A surface on which acidic side chains lie among nonpolar ones poses a chemical problem: a binder must cover the greasy parts without stripping water from charges that it cannot pair. The site considered here, a stretch of helices and loops on a phage gp6-like head-tail connector protein, was of this kind, and the binder was a nanobody. All structures and binding effects described here came from prediction, and none was measured.

Target sequence: MAHDYTDELKRKLNITWDDAATDARIADILAQAPDIIATRLGLPIPEGSTASDAIAADPEAHALLISYCYYAWNHAEDAFWQSYLMDVYTIQNRIAVDAFLEGGGFDAP

Starting nanobody: QVQLVESGGGLVQAGGSLRLSCAASGRAYRSLIMGWFRQAPGKEREFVAAIGYYKLTTYYADSVKGRFTISRDNAKNTVYLQMNSLKPEDTAVYYCAAARIRRDVDNPESYDYWGQGTQVTVSS

Folding the sequences together gives this model.
């Protein structure tokens, strides 16, 4: 089952109430945000897994996702990409290096 | 300050099945390779299986291919070993291991973190 970010996002947004419109809006954001973030980061998604699960396993990707959803809640996605440009670049580079090392790096057959 | 914790060992009859789990925490978190080794009394620690983090590439010792399946749930930081068609020869202490960098996956010296071990005993 895919990881569920709902409660964490509600805490980030300081949402302490229950309300169907709010829940639907959060669900809409979370329906798309993990794929958007995983694609932008180049995060590999293993067979039988989801972007949500892959992001949950990576603390930096996880933090980035929650920040993205905060901006998406405020209709400010473009500002997110501008503000997090260097964070995204740093995470992309780490993922690429780690994937290369997993394959054996320079010792690969 | 335990980095790897194994569970699921026990006594089982030949032909039976067991599922081992290994939960990673602390500095073992997001290790690129996780694996299982085993050691029978009086023998050297022997490679069983390993799995990668991003691609989930699997590696098996010839003696367990087709009978054992390694898998990994990265969201839970847990690696599993499903052991089917168990034989008395599989009796050993099973150790979980983790490595930051992939090297020779069948060499214990390639691994940075080790669990305490869990006993698997297969009776005739």
């Amino acid at each position: 089952m895919a990881h569920d970010y709902t409660d964490e996002l509600k805490r980030k947004l300081n949402i302490t109430w229950d309300d169907a419109a709010t829940d639907a809006r959060i669900a809409d954001i979370l329906a798309q945000a993990p794929d958007i973030i995983a694609t932008r980061l180049g995060l590999p998604i293993p067979e039988g897994s989801t972007a949500s699960d892959a992001i949950a396993a990576d603390p930096e990707a996880h933090a980035l996702l929650i920040s993205y959803c905060y901006y998406a809640w405020n209709h400010a996605e473009d500002a997110f990409w501008q503000s997090y440009l260097m964070d995204v670049y740093t995470i992309q580079n780490r993922i690429a290096v780690d994937a290369f090392l997993e394959g054996g790096g320079f010792d690969a057959p | 300050q335990v980095q790897l914790v194994e569970s699921g060992g026990g006594l089982v009859q030949a032909g039976g099945s067991l599922r081992l789990s290994c939960a990673a925490s602390g500095r073992a978190y997001r290790s690129l390779i996780m694996g299982w080794f085993r050691q029978a009394p009086g023998k050297e620690r022997e490679f069983v299986a390993a799995i990668g983090y991003y691609k989930l590439t699997t590696y098996y010792a010839d003696s367990v291919k087709g009978r054992f399946t390694i898998s990994r749930d990265n969201a839970k930081n847990t690696v599993y070993l499903q052991m089917n068609s168990l034989k008395p020869e599989d009796t050993a202490v099973y150790y979980c291991a983790a490595a930051r960098i992939r090297r020779d996956v069948d060499n214990p010296e390639s691994y940075d973190y080790w669990g305490q071990g869990t006993q698997v005993t297969v009776s005739s």

Residues were numbered sequentially along each chain, with no antibody numbering scheme. Each trial made one substitution in the baseline, the best design up to that point. The starting nanobody had no reliably predicted binding pose.

## Trial 1: Y29F

Y29F, in CDR1, had a negative predicted effect. The substitution removed a hydroxyl and kept the ring. Neither version could be placed reliably on the target, so no contact explained the loss.

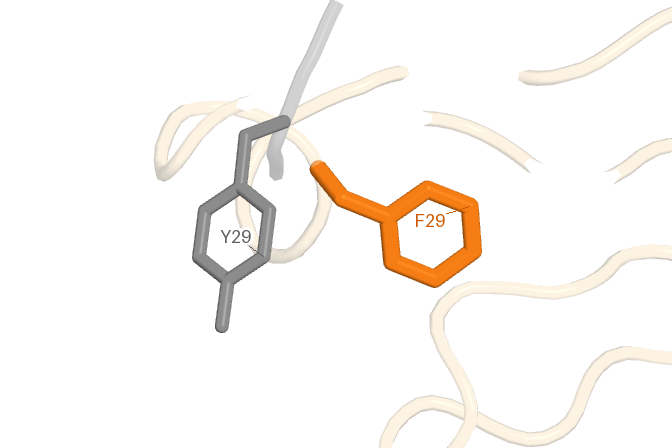
Y29F, with the old binder laid onto the new pose and no target residue near enough to draw; close-ups show the old side chain in gray, the new in orange and target residues in blue. Only one of the repeated predictions is pictured each time, with dashes for its possible hydrogen bonds; the text goes by what most predictions agree on, which may be fewer bonds.

## Trial 2: Y54V

Predicted binding was weaker with Y54V in CDR2. A broad aromatic side chain gave way to a small branched one with less surface to bury, although the pose remained too uncertain to show what was lost.

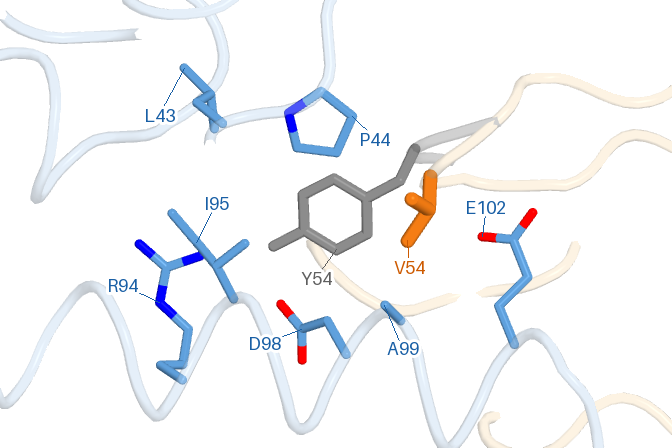
Y54V with target L43, P44, R94, I95, D98, A99 and E102.

## Trial 3: G52Y

G52Y, also in CDR2, weakened predicted binding. A large ring may have been hard to fit where there had been no side chain, but no dependable pose was available to check this.

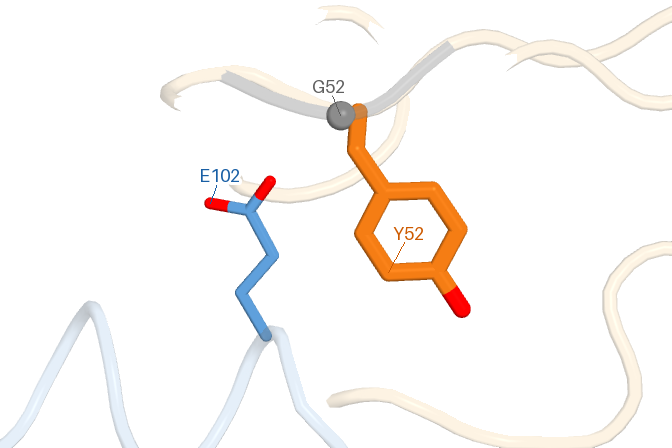
G52Y beside target E102.

## Trial 4: G52I

For G52I, the predicted effect was negative. Isoleucine was smaller than tyrosine but still bulky, and wholly nonpolar. The binder's position on the target stayed unresolved.

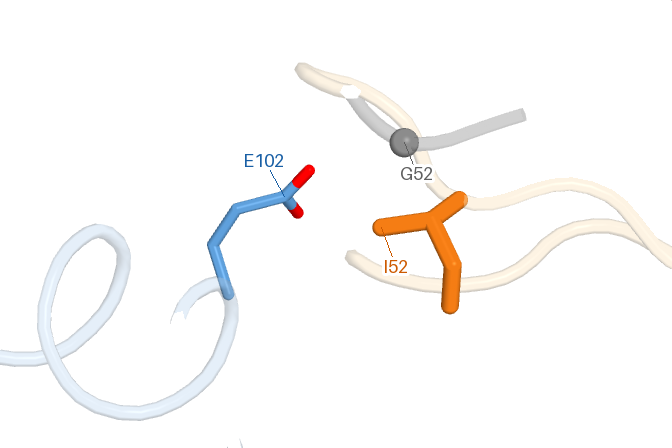
G52I beside target E102.

## Trial 5: R30L

R30L in CDR1 left predicted binding about the same. Exchanging a positive charge for a hydrocarbon did not settle the pose, and the baseline kept its arginine.

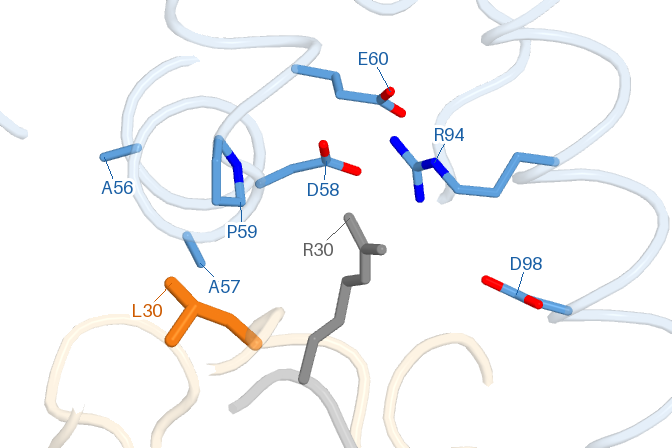
R30L with target A56, A57, D58, P59, E60, R94 and D98.

## Trial 6: K55R

With K55R in CDR2, the predicted effect was roughly neutral. Arginine preserved the charge and offered more hydrogen-bond donors, yet no trustworthy interface emerged, and lysine stayed.

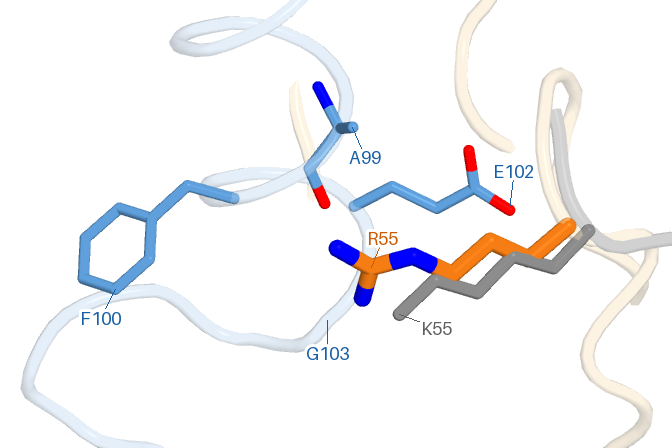
K55R with target A99, F100, E102 and G103.

## Trial 7: Y53S

Y53S in CDR2 gave weaker predicted binding. Serine retained a hydroxyl but lacked the ring and its reach. With both poses uncertain, the loss could not be tied to a contact.

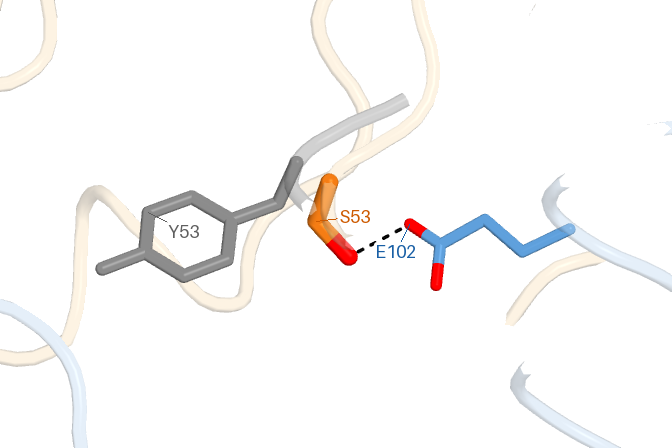
Y53S near target E102, with the old binder laid onto the new pose.

## Trial 8: Y54N

The predicted effect of Y54N was negative, and the pose was again unresolved. A polar and a nonpolar replacement had now both fallen short of tyrosine, suggesting that the size or shape of the ring mattered. The starting sequence remained the baseline.

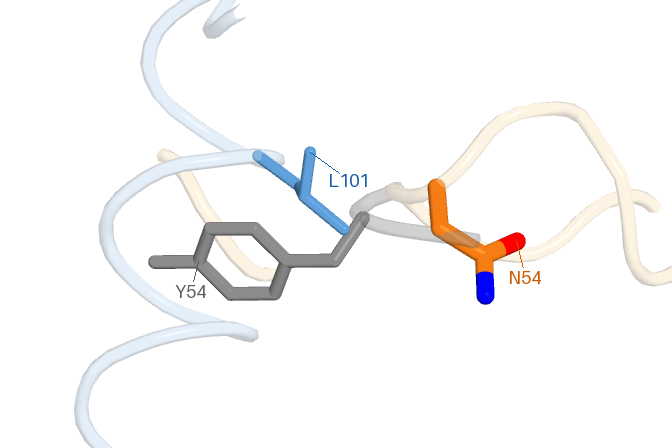
Y54N near target L101, with the old binder laid onto the new pose.

## Trial 9: L32V

L32V in CDR1 made predicted binding stronger, and the nanobody now took up a well-defined pose. Its V32 lay against target D98 and E102, which are one turn apart on a helix. The shorter side chain may have let the binder sit closer to that helix, though there was no reliable leucine pose for comparison. L32V entered the baseline.

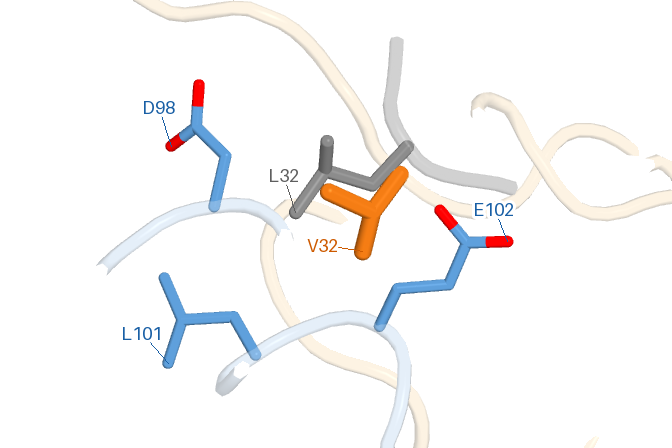
L32V with target D98, L101 and E102.

## Trial 10: Y53R

Y53R had a positive predicted effect. The tyrosine had hydrogen-bonded to the backbone of target A57 and, through its own backbone, to target E102. In this model, arginine kept only the E102 bond. Elsewhere, binder R30 was no longer close to the like-charged target R94, and binder Y54 lost its contact with target A99.

These changes did not clearly explain the gain. A positive charge may have suited the generally acidic surface, but R53 formed no salt bridge. The substitution was carried forward.

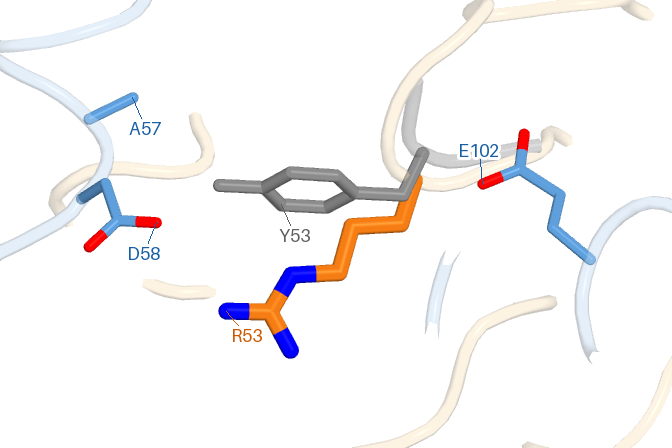
Y53R with target A57, D58 and E102.

## Trial 11: R102V

Predicted binding was far weaker after R102V in CDR3. Binder R102 had made a backbone-to-backbone hydrogen bond with target L101, bonded to the backbones of target E102 and G103, and rested against target E102, G103 and G104. With valine, the whole pose became uncertain.

These target residues lie where a helix ends, a place where carbonyl oxygens tend to lack partners. Arginine probably supplied hydrogen-bond donors there, which a short hydrocarbon side chain could not do. R102 was retained.

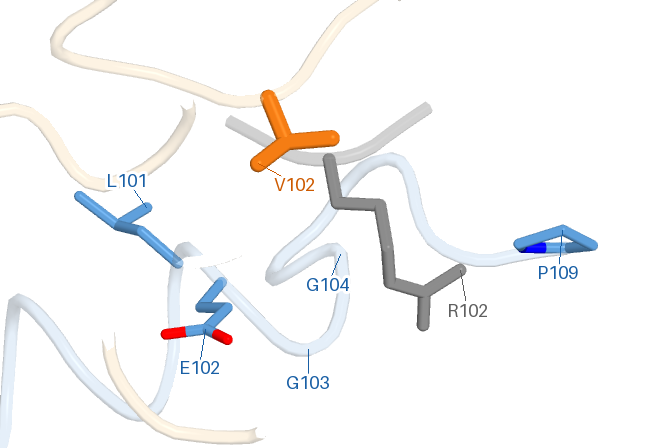
R102V with target L101, E102, G103, G104 and P109.

## Trial 12: I101K

I101K in CDR3 made little difference to predicted binding. Lysine lay against target L101, as isoleucine had, and added a salt bridge to target D107. An ion pair exposed to water often gains little, which may explain why the extra contact brought no benefit. The baseline kept I101.

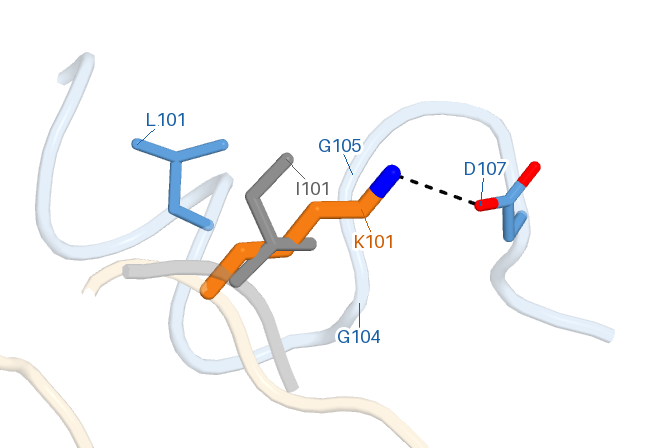
I101K with target L101, G104, G105 and D107.

## Trial 13: R53N

With R53N, predicted binding became weaker. The arginine's backbone had hydrogen-bonded to target E102, whereas the asparagine variant had no dependable pose. Any residue at this position could in principle offer a backbone bond, so that contact alone did not explain the result. Together with Y53S, it suggested that short polar side chains lacked the reach or bulk needed here, and R53 stayed.

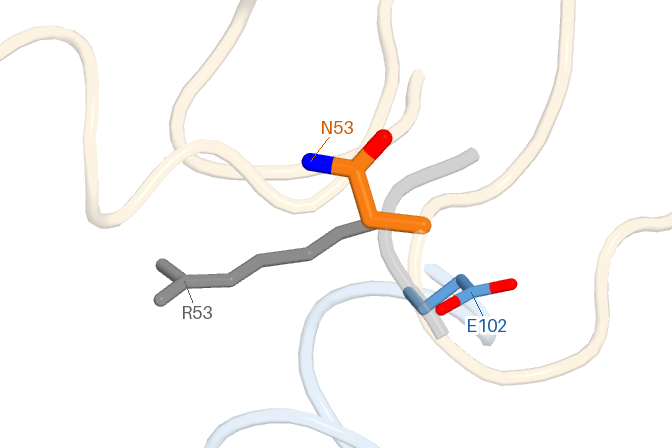
R53N beside target E102.

## Trial 14: Y29W

The predicted effect of Y29W was strongly positive. Tyrosine had only grazed target P59, while tryptophan spread across target D58, P59, E60 and R94. Binder Y54 regained its contact with target A99, and framework N74 left target A57 for S49. Binder R30 also came close to target R94 again, so that like-charge pairing was evidently tolerable.

The larger indole probably filled a patch that a single ring could hardly reach, since proline and the carbon stretches of charged side chains make good partners for an aromatic face. This reading also fitted the earlier loss with the smaller phenylalanine. W29 joined the baseline.

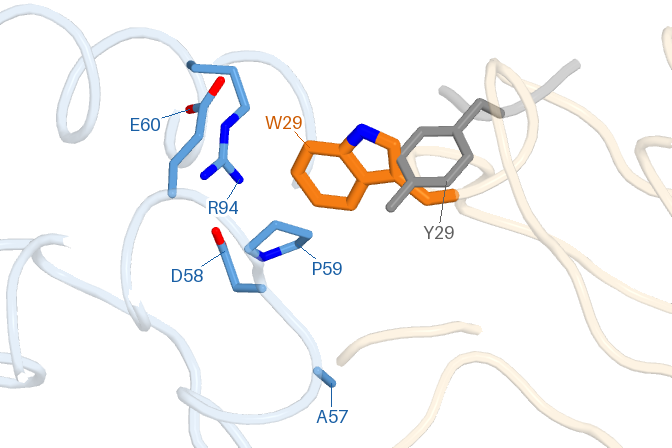
Y29W with target A57, D58, P59, E60 and R94.

## Trial 15: G52T

G52T strengthened predicted binding. Glycine had made only marginal contact with target E102, whereas threonine both pressed against it and hydrogen-bonded to it. A compact side chain with a hydroxyl seemed well matched to this carboxylate: isoleucine had no donor, and tyrosine carried its hydroxyl on a much larger frame. Those two had been tried on the starting sequence, however, so the comparison was indirect. T52 was kept.

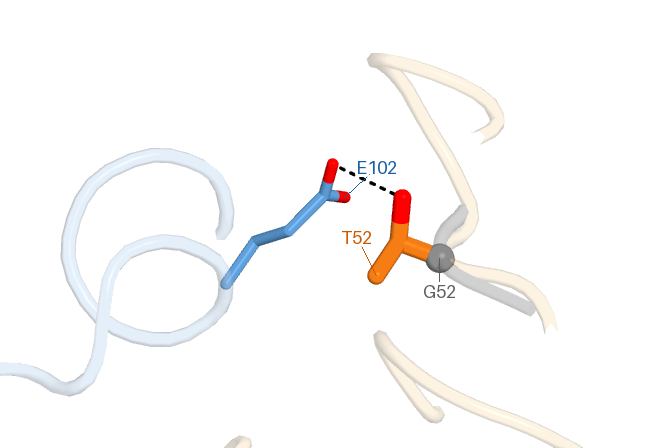
G52T beside target E102.

## Trial 16: Y54R

Y54R had a large negative effect on predicted binding. Tyrosine had lain against target P44, D98, A99 and E102. Arginine lost the D98 contact but kept the others, along with the backbone hydrogen bond to E102. Binder R53 came near the like-charged target R94, binder N74 lost target S49, and binder V32 gained a contact with target L101.

These shifts seemed modest for so large a drop. The partly nonpolar surface around target P44 and A99 probably suited a flat ring better than a flexible charged chain, consistent with the earlier losses for valine and asparagine. Y54 remained.

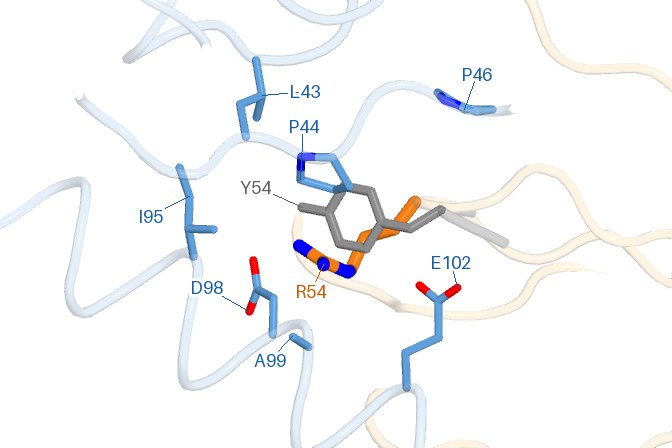
Y54R with target L43, P44, P46, I95, D98, A99 and E102.

## Trial 17: Y54W

Predicted binding was essentially unchanged by Y54W. Tryptophan kept target P44, D98 and A99 and reached P46 and I95. It no longer lay against target E102, although the backbone hydrogen bond survived. Next door, binder R53 gained a salt bridge with target D98 and approached target R94, while losing its hydrogen bonds to the target A57 backbone, which it had made in this baseline, and to E102. The gains and losses may have cancelled, and tyrosine stayed.

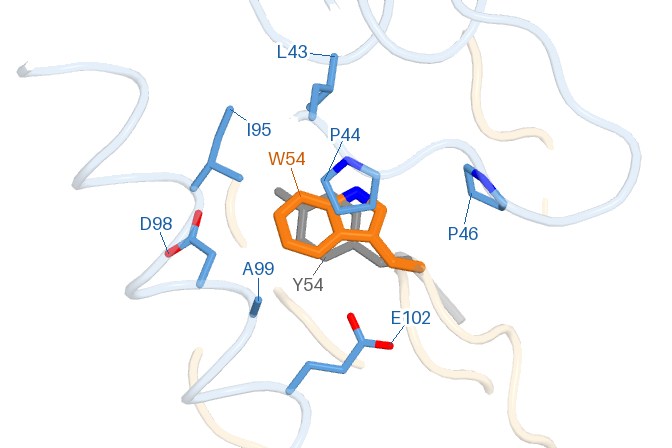
Y54W with target L43, P44, P46, I95, D98, A99 and E102.

## Trial 18: I101V

For I101V, the predicted effect was about neutral. Valine touched target L101 just as isoleucine had. Along with the lysine result, this suggested that the contact needed only some hydrocarbon surface, and the baseline was left as it was.

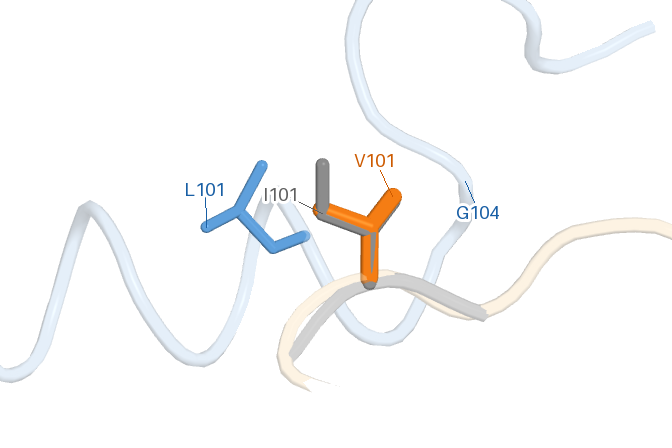
I101V with target L101 and G104.

## The resulting design

The best design overall was the one from trial 15, carrying Y29W, L32V, G52T and Y53R. Its predicted binding was far stronger than that of the starting nanobody, and its modelled interface was well defined.

Final nanobody: QVQLVESGGGLVQAGGSLRLSCAASGRAWRSVIMGWFRQAPGKEREFVAAITRYKLTTYYADSVKGRFTISRDNAKNTVYLQMNSLKPEDTAVYYCAAARIRRDVDNPESYDYWGQGTQVTVSS

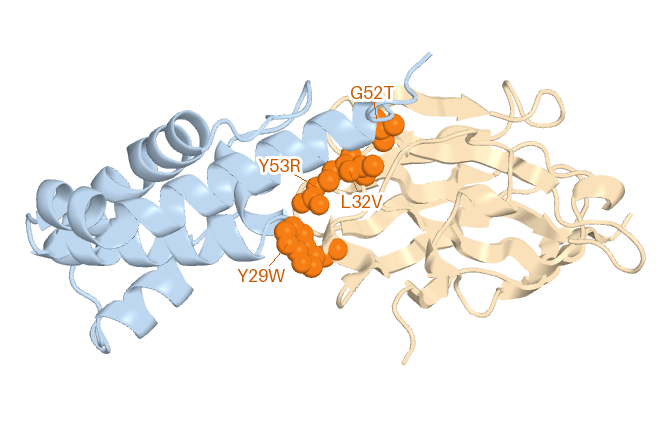
The whole final complex, with the target in pale blue, the binder in pale orange and the side chains that differ from the start as orange spheres.

## What the target favored

The predictions favored a binder that gathered around target D98 and E102. A compact nonpolar residue at binder position 32 lay against both, a small hydroxyl-bearing residue at 52 bonded to E102, and the backbone of binder residues 53 to 55 added further bonds to it. Binder R30 and R100 formed salt bridges with D98, though neither was shown to be essential.

Aromatic rings were preferred on either side: tryptophan at binder position 29, over target P59 and its neighbors, and tyrosine or tryptophan at 54, against target P44 and A99. Arginine was favored at binder position 53, and at 102, where it met the target backbone at the helix end. Binder position 101 accepted isoleucine, valine or lysine.

The choices to avoid, according to the predictions, were phenylalanine at binder position 29, bulky residues at 52, short polar ones at 53, nonaromatic ones at 54 and valine at 102. Despite the acidity of the site, added positive charge was no general route to stronger predicted binding, and its value depended on where it sat.